Scientist: The target is the DUF1905 domain-containing protein from Archaeoglobus fulgidus: MKIVKPGRIWYKRTKKGELIPEKLLVDLPRTLSGKYSSVHAEIVYHGGSLLREGTVWNEKTAEVYIPVSIAKEMPGDEVEAEIQANGGELKVRFVVR

The starting antibody Fv, with its heavy chain (HC) and light chain (LC) each numbered sequentially, is: VH: QVQLQQPGTELVNPGASLKMSCKTSGYSFTDDYIHWVKQTPGQGLEWIGAIFLSNGKTSYSQKFKGKATLTTDTSSSTAYMQLSSLTSEDSAVYYCARSIFAVMRYWGQGTSVTVSS VL: QIVLTQSPSSLAVSVGEKVTLSCKSSQSLLDDDGTLNFLAWYQQKSGRSPKLLLHWGSLRNSGVPDRFTGSGSGTDFTLTISSVKAEDLAVYYCQQSYSDVDTFGGGTKLEIK

The two are predicted to dock like this:
């Protein structure tokens, strides 16, 4: 089963209040809530893609840290998340544009 | 592409005030500072302060509190720095720079300020 | 205020030599969760605006040649130029953005023999 939802960028703040991209997030549909603790994520951006292991926090939100090497290539905050679950595995493909 | 436009040269009298501009274009959607940096000829870079374009929040180096005042005009995407009570020690090149994700990625070409009699 | 100390203050090298420039901070620039060092490196050629080389300690800005590498964490940072070219003649500055007030190092002037 494949579900497409809006994702979002979570930012950390510097002491001056500047935003730095930190994580990609998507809220899981209720049918998947509480069933997973980890996620196999793919981050797709204009410079390429990469695979990362992420977590599910509060049983509801799949998240993956953005490597610092690609954070500079996050030109917008439009994130599409494609969620796939096949029993034991949760996969999310984050497309950032 | 983000660009910052500064006037090239300002000639001013001692004791006067000077307000210089830094006009930005090629907007990034992130909420960012415009930074101001002083460079005296033959010397290093000195950070003066920074201002958020969107809300006018400022941060200043202690050395420049009372000397420099940073403002913005969001309708024209322009940041300003005013220097007060000019002396010969204020003769320098003044750069503006826009940070993206906490990094000064884009720099203006600088305004050369000469304070003379 | 965080003080950045750059060394050497100047040096002269031949084309093709390896160059190592130091930047030492009076306090750690590693953020509280240990993921980012808030240190950047800039190159400034005579009569020009500074140009971003590296940010967050070691990440190369777009278009910066591979011969420029950054290393270090916390208080001790290094900029390495693996094989200097004539166009690398410049002053190199480090800069911290960890605190609510930014500071620059004093710079290292690189000359080509």

Colleague: All the structures and binding effects we discuss are inferred by computation, not observed.

Scientist: True or false: HC F29→W/S99→D would cost the antibody some binding.

Colleague: False; predicted binding is about the same, and the starting design remains the baseline. Neither version settles into a reliable pose, so there are no contacts to interpret.

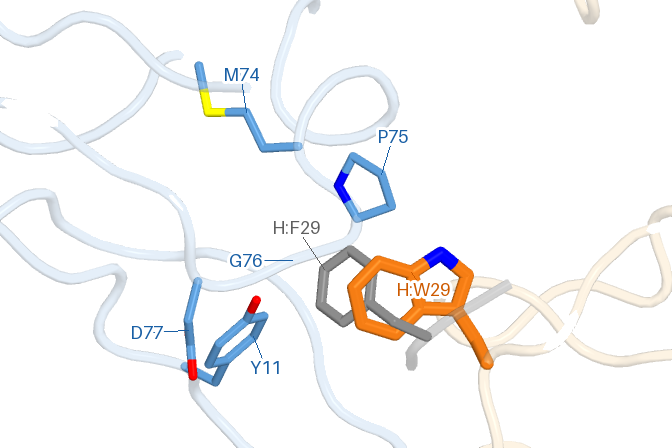
HC F29→W with target Y11 and M74 to D77, showing the old side chain in gray, the new in orange and target residues in blue. Only one of the repeated predictions is pictured each time, with dashes for its possible hydrogen bonds; the text goes by what most predictions agree on, which may be fewer bonds.

Scientist: Estimate whether LC T35→V/D102→G improves, impairs or maintains binding.

Colleague: It likely impairs binding, so the baseline stays. CDR-L1 loses a hydroxyl and CDR-L3 a negative charge, but without a dependable pose before or after, the cause is unclear.

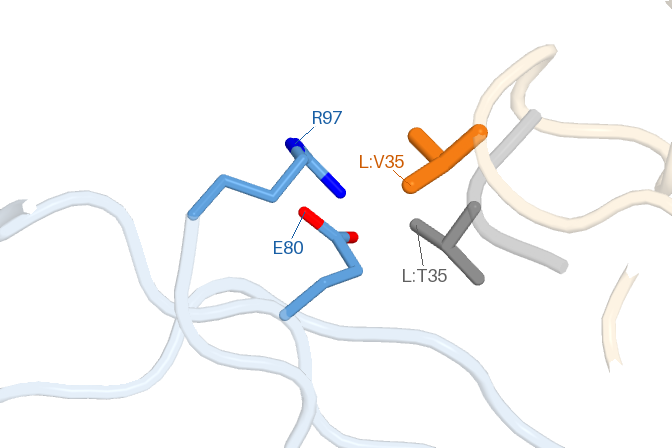
LC T35→V with target E80 and R97, the earlier binder superimposed on the variant's pose.

Scientist: Would the HC Y33→A variant hurt the antibody's grip?

Colleague: No, it is predicted to improve it, and becomes the baseline. A credible pose now emerges, with this CDR-H1 alanine just grazing target E18. Since alanine contributes so little itself, the tyrosine ring may have been in the way.

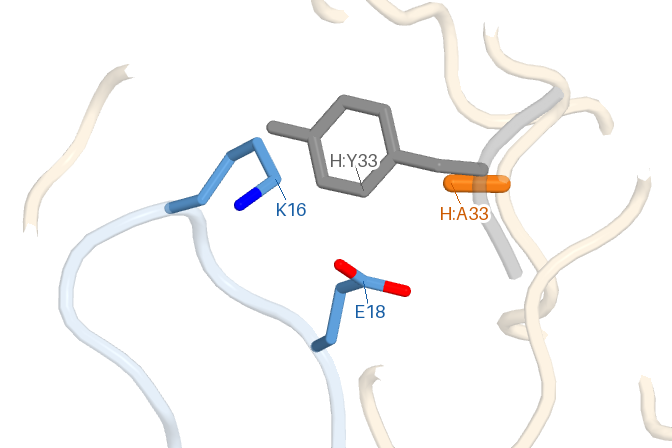
HC Y33→A with target K16 and E18.

Scientist: Does LC Y98→Q make this a weaker binder?

Colleague: No, computed binding is about unchanged, and the baseline keeps its tyrosine. That CDR-L3 residue lies against target K15 and hydrogen-bonds to it, whereas glutamine hardly reaches it. A new hydrogen bond from HC H35 to target E18 may offset the loss.

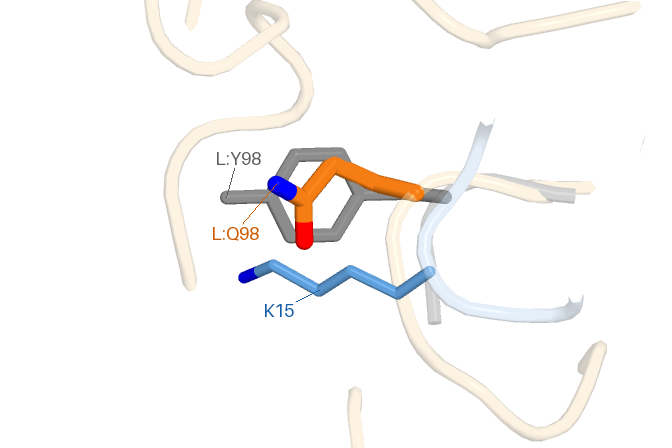
LC Y98→Q with target K15.

Scientist: Would HC K57→H/S99→Y compromise the hold on the target?

Colleague: Yes, severely in the prediction, so both are dropped. In the baseline, HC K57 only brushes target K16, while HC S99 in CDR-H3 hydrogen-bonds to target E18. The variant has no trustworthy pose. Tyrosine may be too bulky for the serine's place, though the mutations' effects cannot be separated.

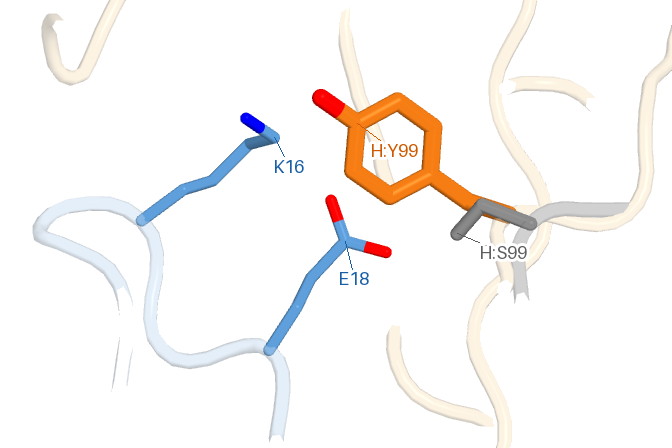
HC S99→Y with target K16 and E18, the variant superimposed on the earlier design's pose.

Scientist: Suppose I say LC F38→L would impair recognition. True?

Colleague: Not true; modelled recognition improves, and the leucine joins the baseline. The CDR-L1 phenylalanine rests on target T14 and I20, which leucine only skims, while LC L36 gains contact with target K12. Perhaps the smaller side chain lets the loop settle better.

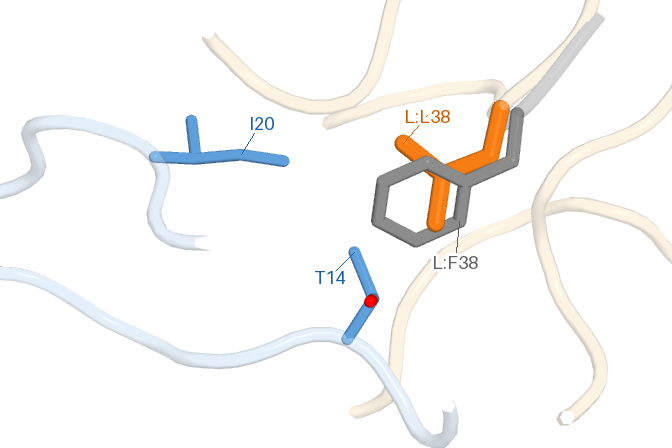
LC F38→L with target T14 and I20.

Scientist: True or false: HC I100→F/F101→Y would cost some binding.

Colleague: False; predicted binding increases, and both CDR-H3 mutations are carried forward. HC I100 has no steady contact, and its replacement lightly touches target K72 and M74. HC Y101 keeps the phenylalanine's packing against target P21 and K72, adds Y11 and M74, and hydrogen-bonds to the M74 backbone.

Elsewhere, HC F29 meets target G76, HC H35 hydrogen-bonds to target E18 and LC L38 settles onto target T14, though LC L36 leaves target K12. A ring that can both pack and hydrogen-bond plausibly suits this site, but neither mutation can take the credit alone.

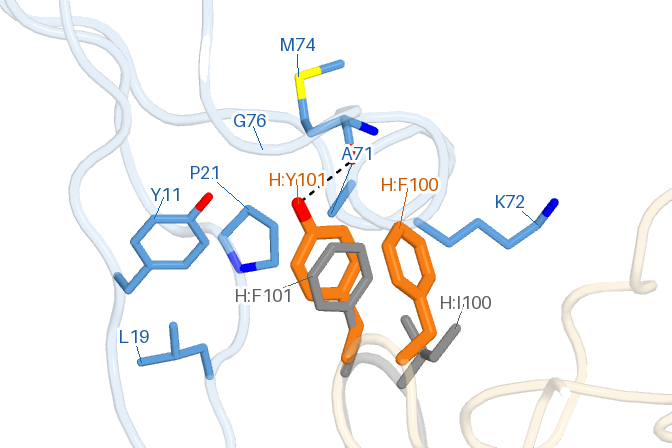
HC I100→F/F101→Y with target Y11, P21, K72, M74 and neighbors.

Scientist: What is your estimate for LC L36→D: improved, impaired or maintained binding?

Colleague: Likely greatly impaired, so the leucine stays. Aspartate forms a salt bridge with target K12 but gives up packing against target I20 and V68. HC Y101 also loses its contacts with target K72 and M74, including the backbone hydrogen bond. The charge pair seems a poor substitute for covering that hydrophobic patch.

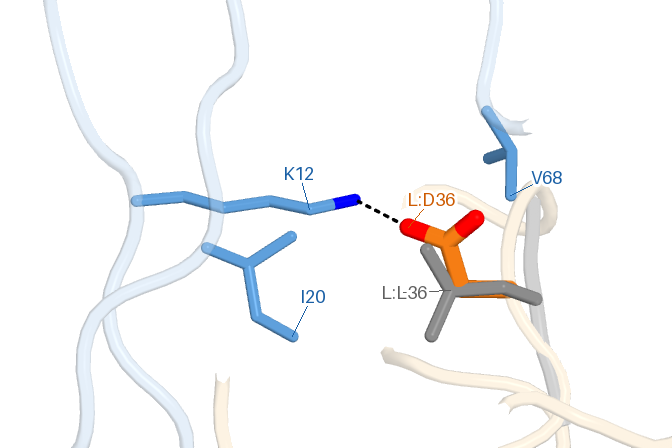
LC L36→D with target K12, I20 and V68.

Scientist: Would the HC F29→K/S59→Q variant hurt the grip?

Colleague: Yes, it is expected to weaken binding and is set aside. HC F29 lies across the target loop at P75, G76 and D77, whereas lysine offers just a salt bridge to D77. HC position 59 touches target K16 either way. LC L38 also loses target T14, and LC W56 and L59 lose target K72. Removing the ring may shift the whole fit, though that mutation is not isolated.

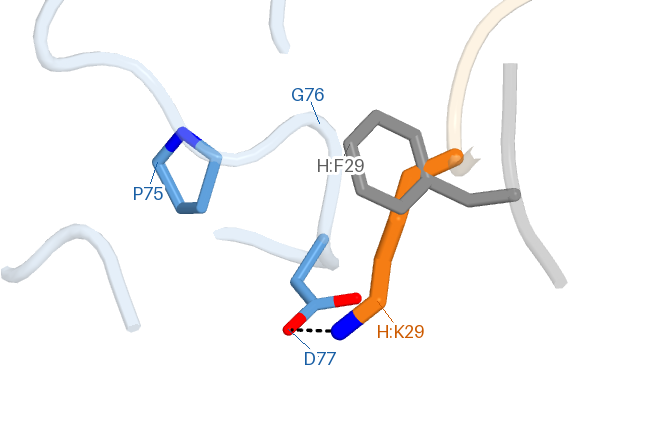
HC F29→K with target P75, G76 and D77.

Scientist: Does LC Y98→Q make the current baseline a weaker binder?

Colleague: No, predicted binding again hardly moves, and the baseline stands. Packing against target K15 dwindles to a light touch, this time with no gain elsewhere, suggesting that this ring is dispensable.

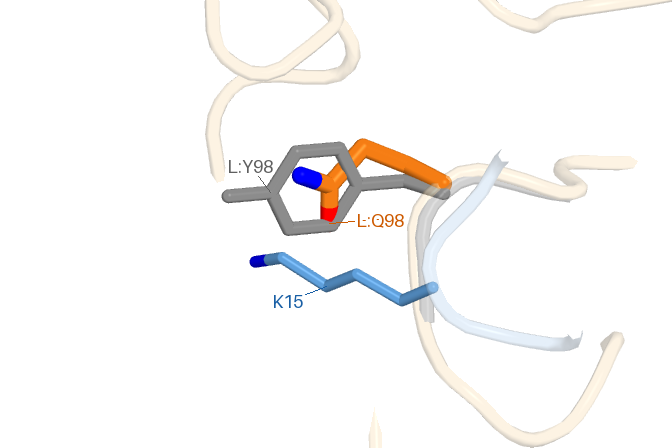
LC Y98→Q with target K15.

Scientist: Would HC T30→V/LC R60→Y compromise the hold?

Colleague: Yes, the modelled hold loosens, so neither is kept. HC position 30 has no lasting contact either way, and LC position 60 retains its backbone hydrogen bond to target K72. LC Y98 gains a hydrogen bond to target K15, while LC L38 slips off target T14. These changes don't clearly explain the decline.

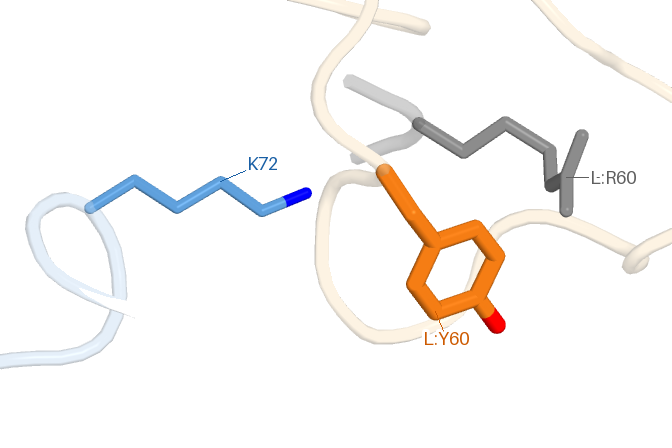
LC R60→Y with target K72.

Scientist: HC A102→Y would impair recognition. Is that true?

Colleague: True; computed recognition falls sharply, and alanine stays. Its methyl group in CDR-H3 sits against target I20, while tyrosine leaves no reliable pose. There is probably no room for a large ring.

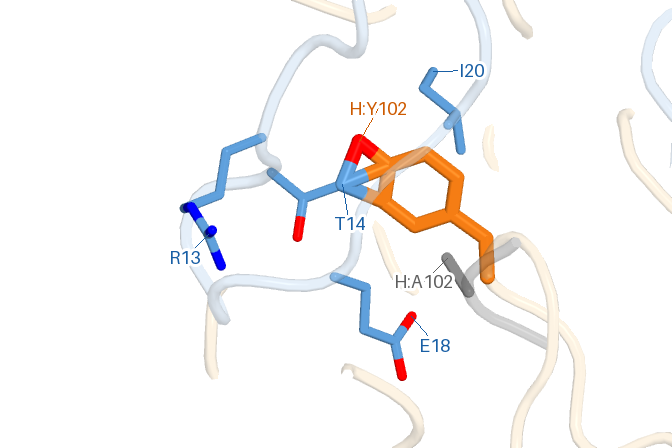
HC A102→Y with target R13, T14, E18 and I20.

Scientist: True or false: HC F52→L/Y101→W would cost some binding.

Colleague: True, with a large predicted loss, so the baseline holds. HC F52 in CDR-H2 covers target K16, G17 and E18, but leucine reaches only G17. Tryptophan keeps target Y11, P21 and the M74 backbone hydrogen bond, yet trades packing on K72 and M74 for L19.

New contacts arise elsewhere with target K12, K16 and E18, while LC L38 loses target T14 and LC W56 loses target K72. Either mutation, or both, could be spoiling the shape match.

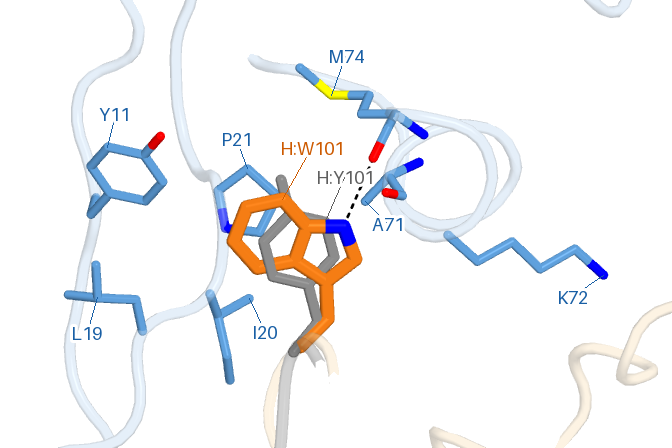
HC Y101→W with target Y11, L19, P21, K72, M74 and neighbors.

Scientist: Estimate whether LC T35→V/L59→S improves, impairs or maintains binding.

Colleague: It is predicted to impair it badly, and is discarded. Valine lacks the threonine's hydroxyl and loses its hydrogen bond to target K12. In CDR-L2, leucine spans target V68, S69 and K72, while serine retains only K72. HC R105 gains a salt bridge to target E73, but HC Y101 loses target Y11 and LC L38 loses target T14. Both polar and nonpolar losses may contribute.

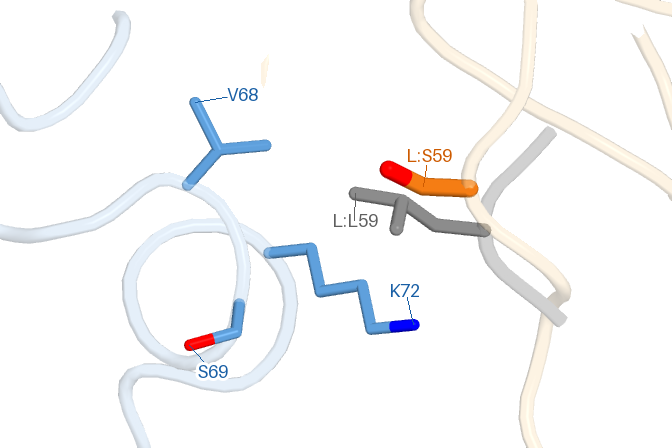
LC L59→S with target V68, S69 and K72.

Scientist: Would the HC D31→N/A50→D variant hurt the grip?

Colleague: Yes, expected binding is much weaker, so it is not adopted. HC D31 grazes target R13 and L19, and asparagine rests more fully on L19. At HC position 50, packing against target K16 becomes a salt bridge, but the new carboxylate also sits near target E18. HC W47 and S59 lose target K16, and LC L59 loses target K72, although LC L36 gains target K12. Repulsion and disturbed packing may outweigh the bridge, though the asparagine could also matter.

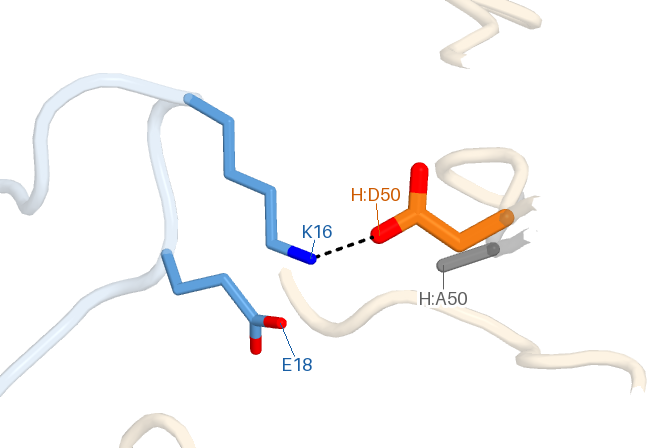
HC A50→D with target K16 and E18.

Scientist: Which design comes out best overall?

Colleague: The one carrying HC Y33→A/I100→F/F101→Y and LC F38→L. It is predicted to bind far better than the start, with moderate confidence in its interface: VH: QVQLQQPGTELVNPGASLKMSCKTSGYSFTDDAIHWVKQTPGQGLEWIGAIFLSNGKTSYSQKFKGKATLTTDTSSSTAYMQLSSLTSEDSAVYYCARSFYAVMRYWGQGTSVTVSS VL: QIVLTQSPSSLAVSVGEKVTLSCKSSQSLLDDDGTLNLLAWYQQKSGRSPKLLLHWGSLRNSGVPDRFTGSGSGTDFTLTISSVKAEDLAVYYCQQSYSDVDTFGGGTKLEIK

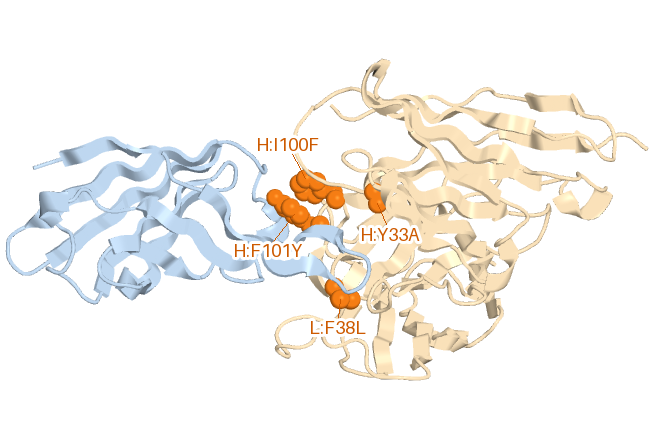
The final complex, with the target pale blue, the binder pale orange and side chains differing from the start as orange spheres.

Scientist: So what does this target want from a binder?

Colleague: The predictions favor aromatic rings at HC 29, 52 and 101, against the target's P75 to D77, K16 to E18, and Y11, P21, K72 and M74 respectively, though that evidence comes from paired mutations. They favor leucines at LC 36 and 59 around target V68, leucine over phenylalanine at LC 38, and small residues at HC 33 and 102, probably also HC 50 and 99.

In the favored model, HC H35 and S99 hydrogen-bond to target E18, and LC T35 to target K12. LC aspartates 31, 32, 33 and 102 pair with the target's lysines K12, K15 and K16.

The predictions argue against crowding the small positions or trading packing for charge: every variant that exchanges a packing contact for a salt bridge has weaker computed binding.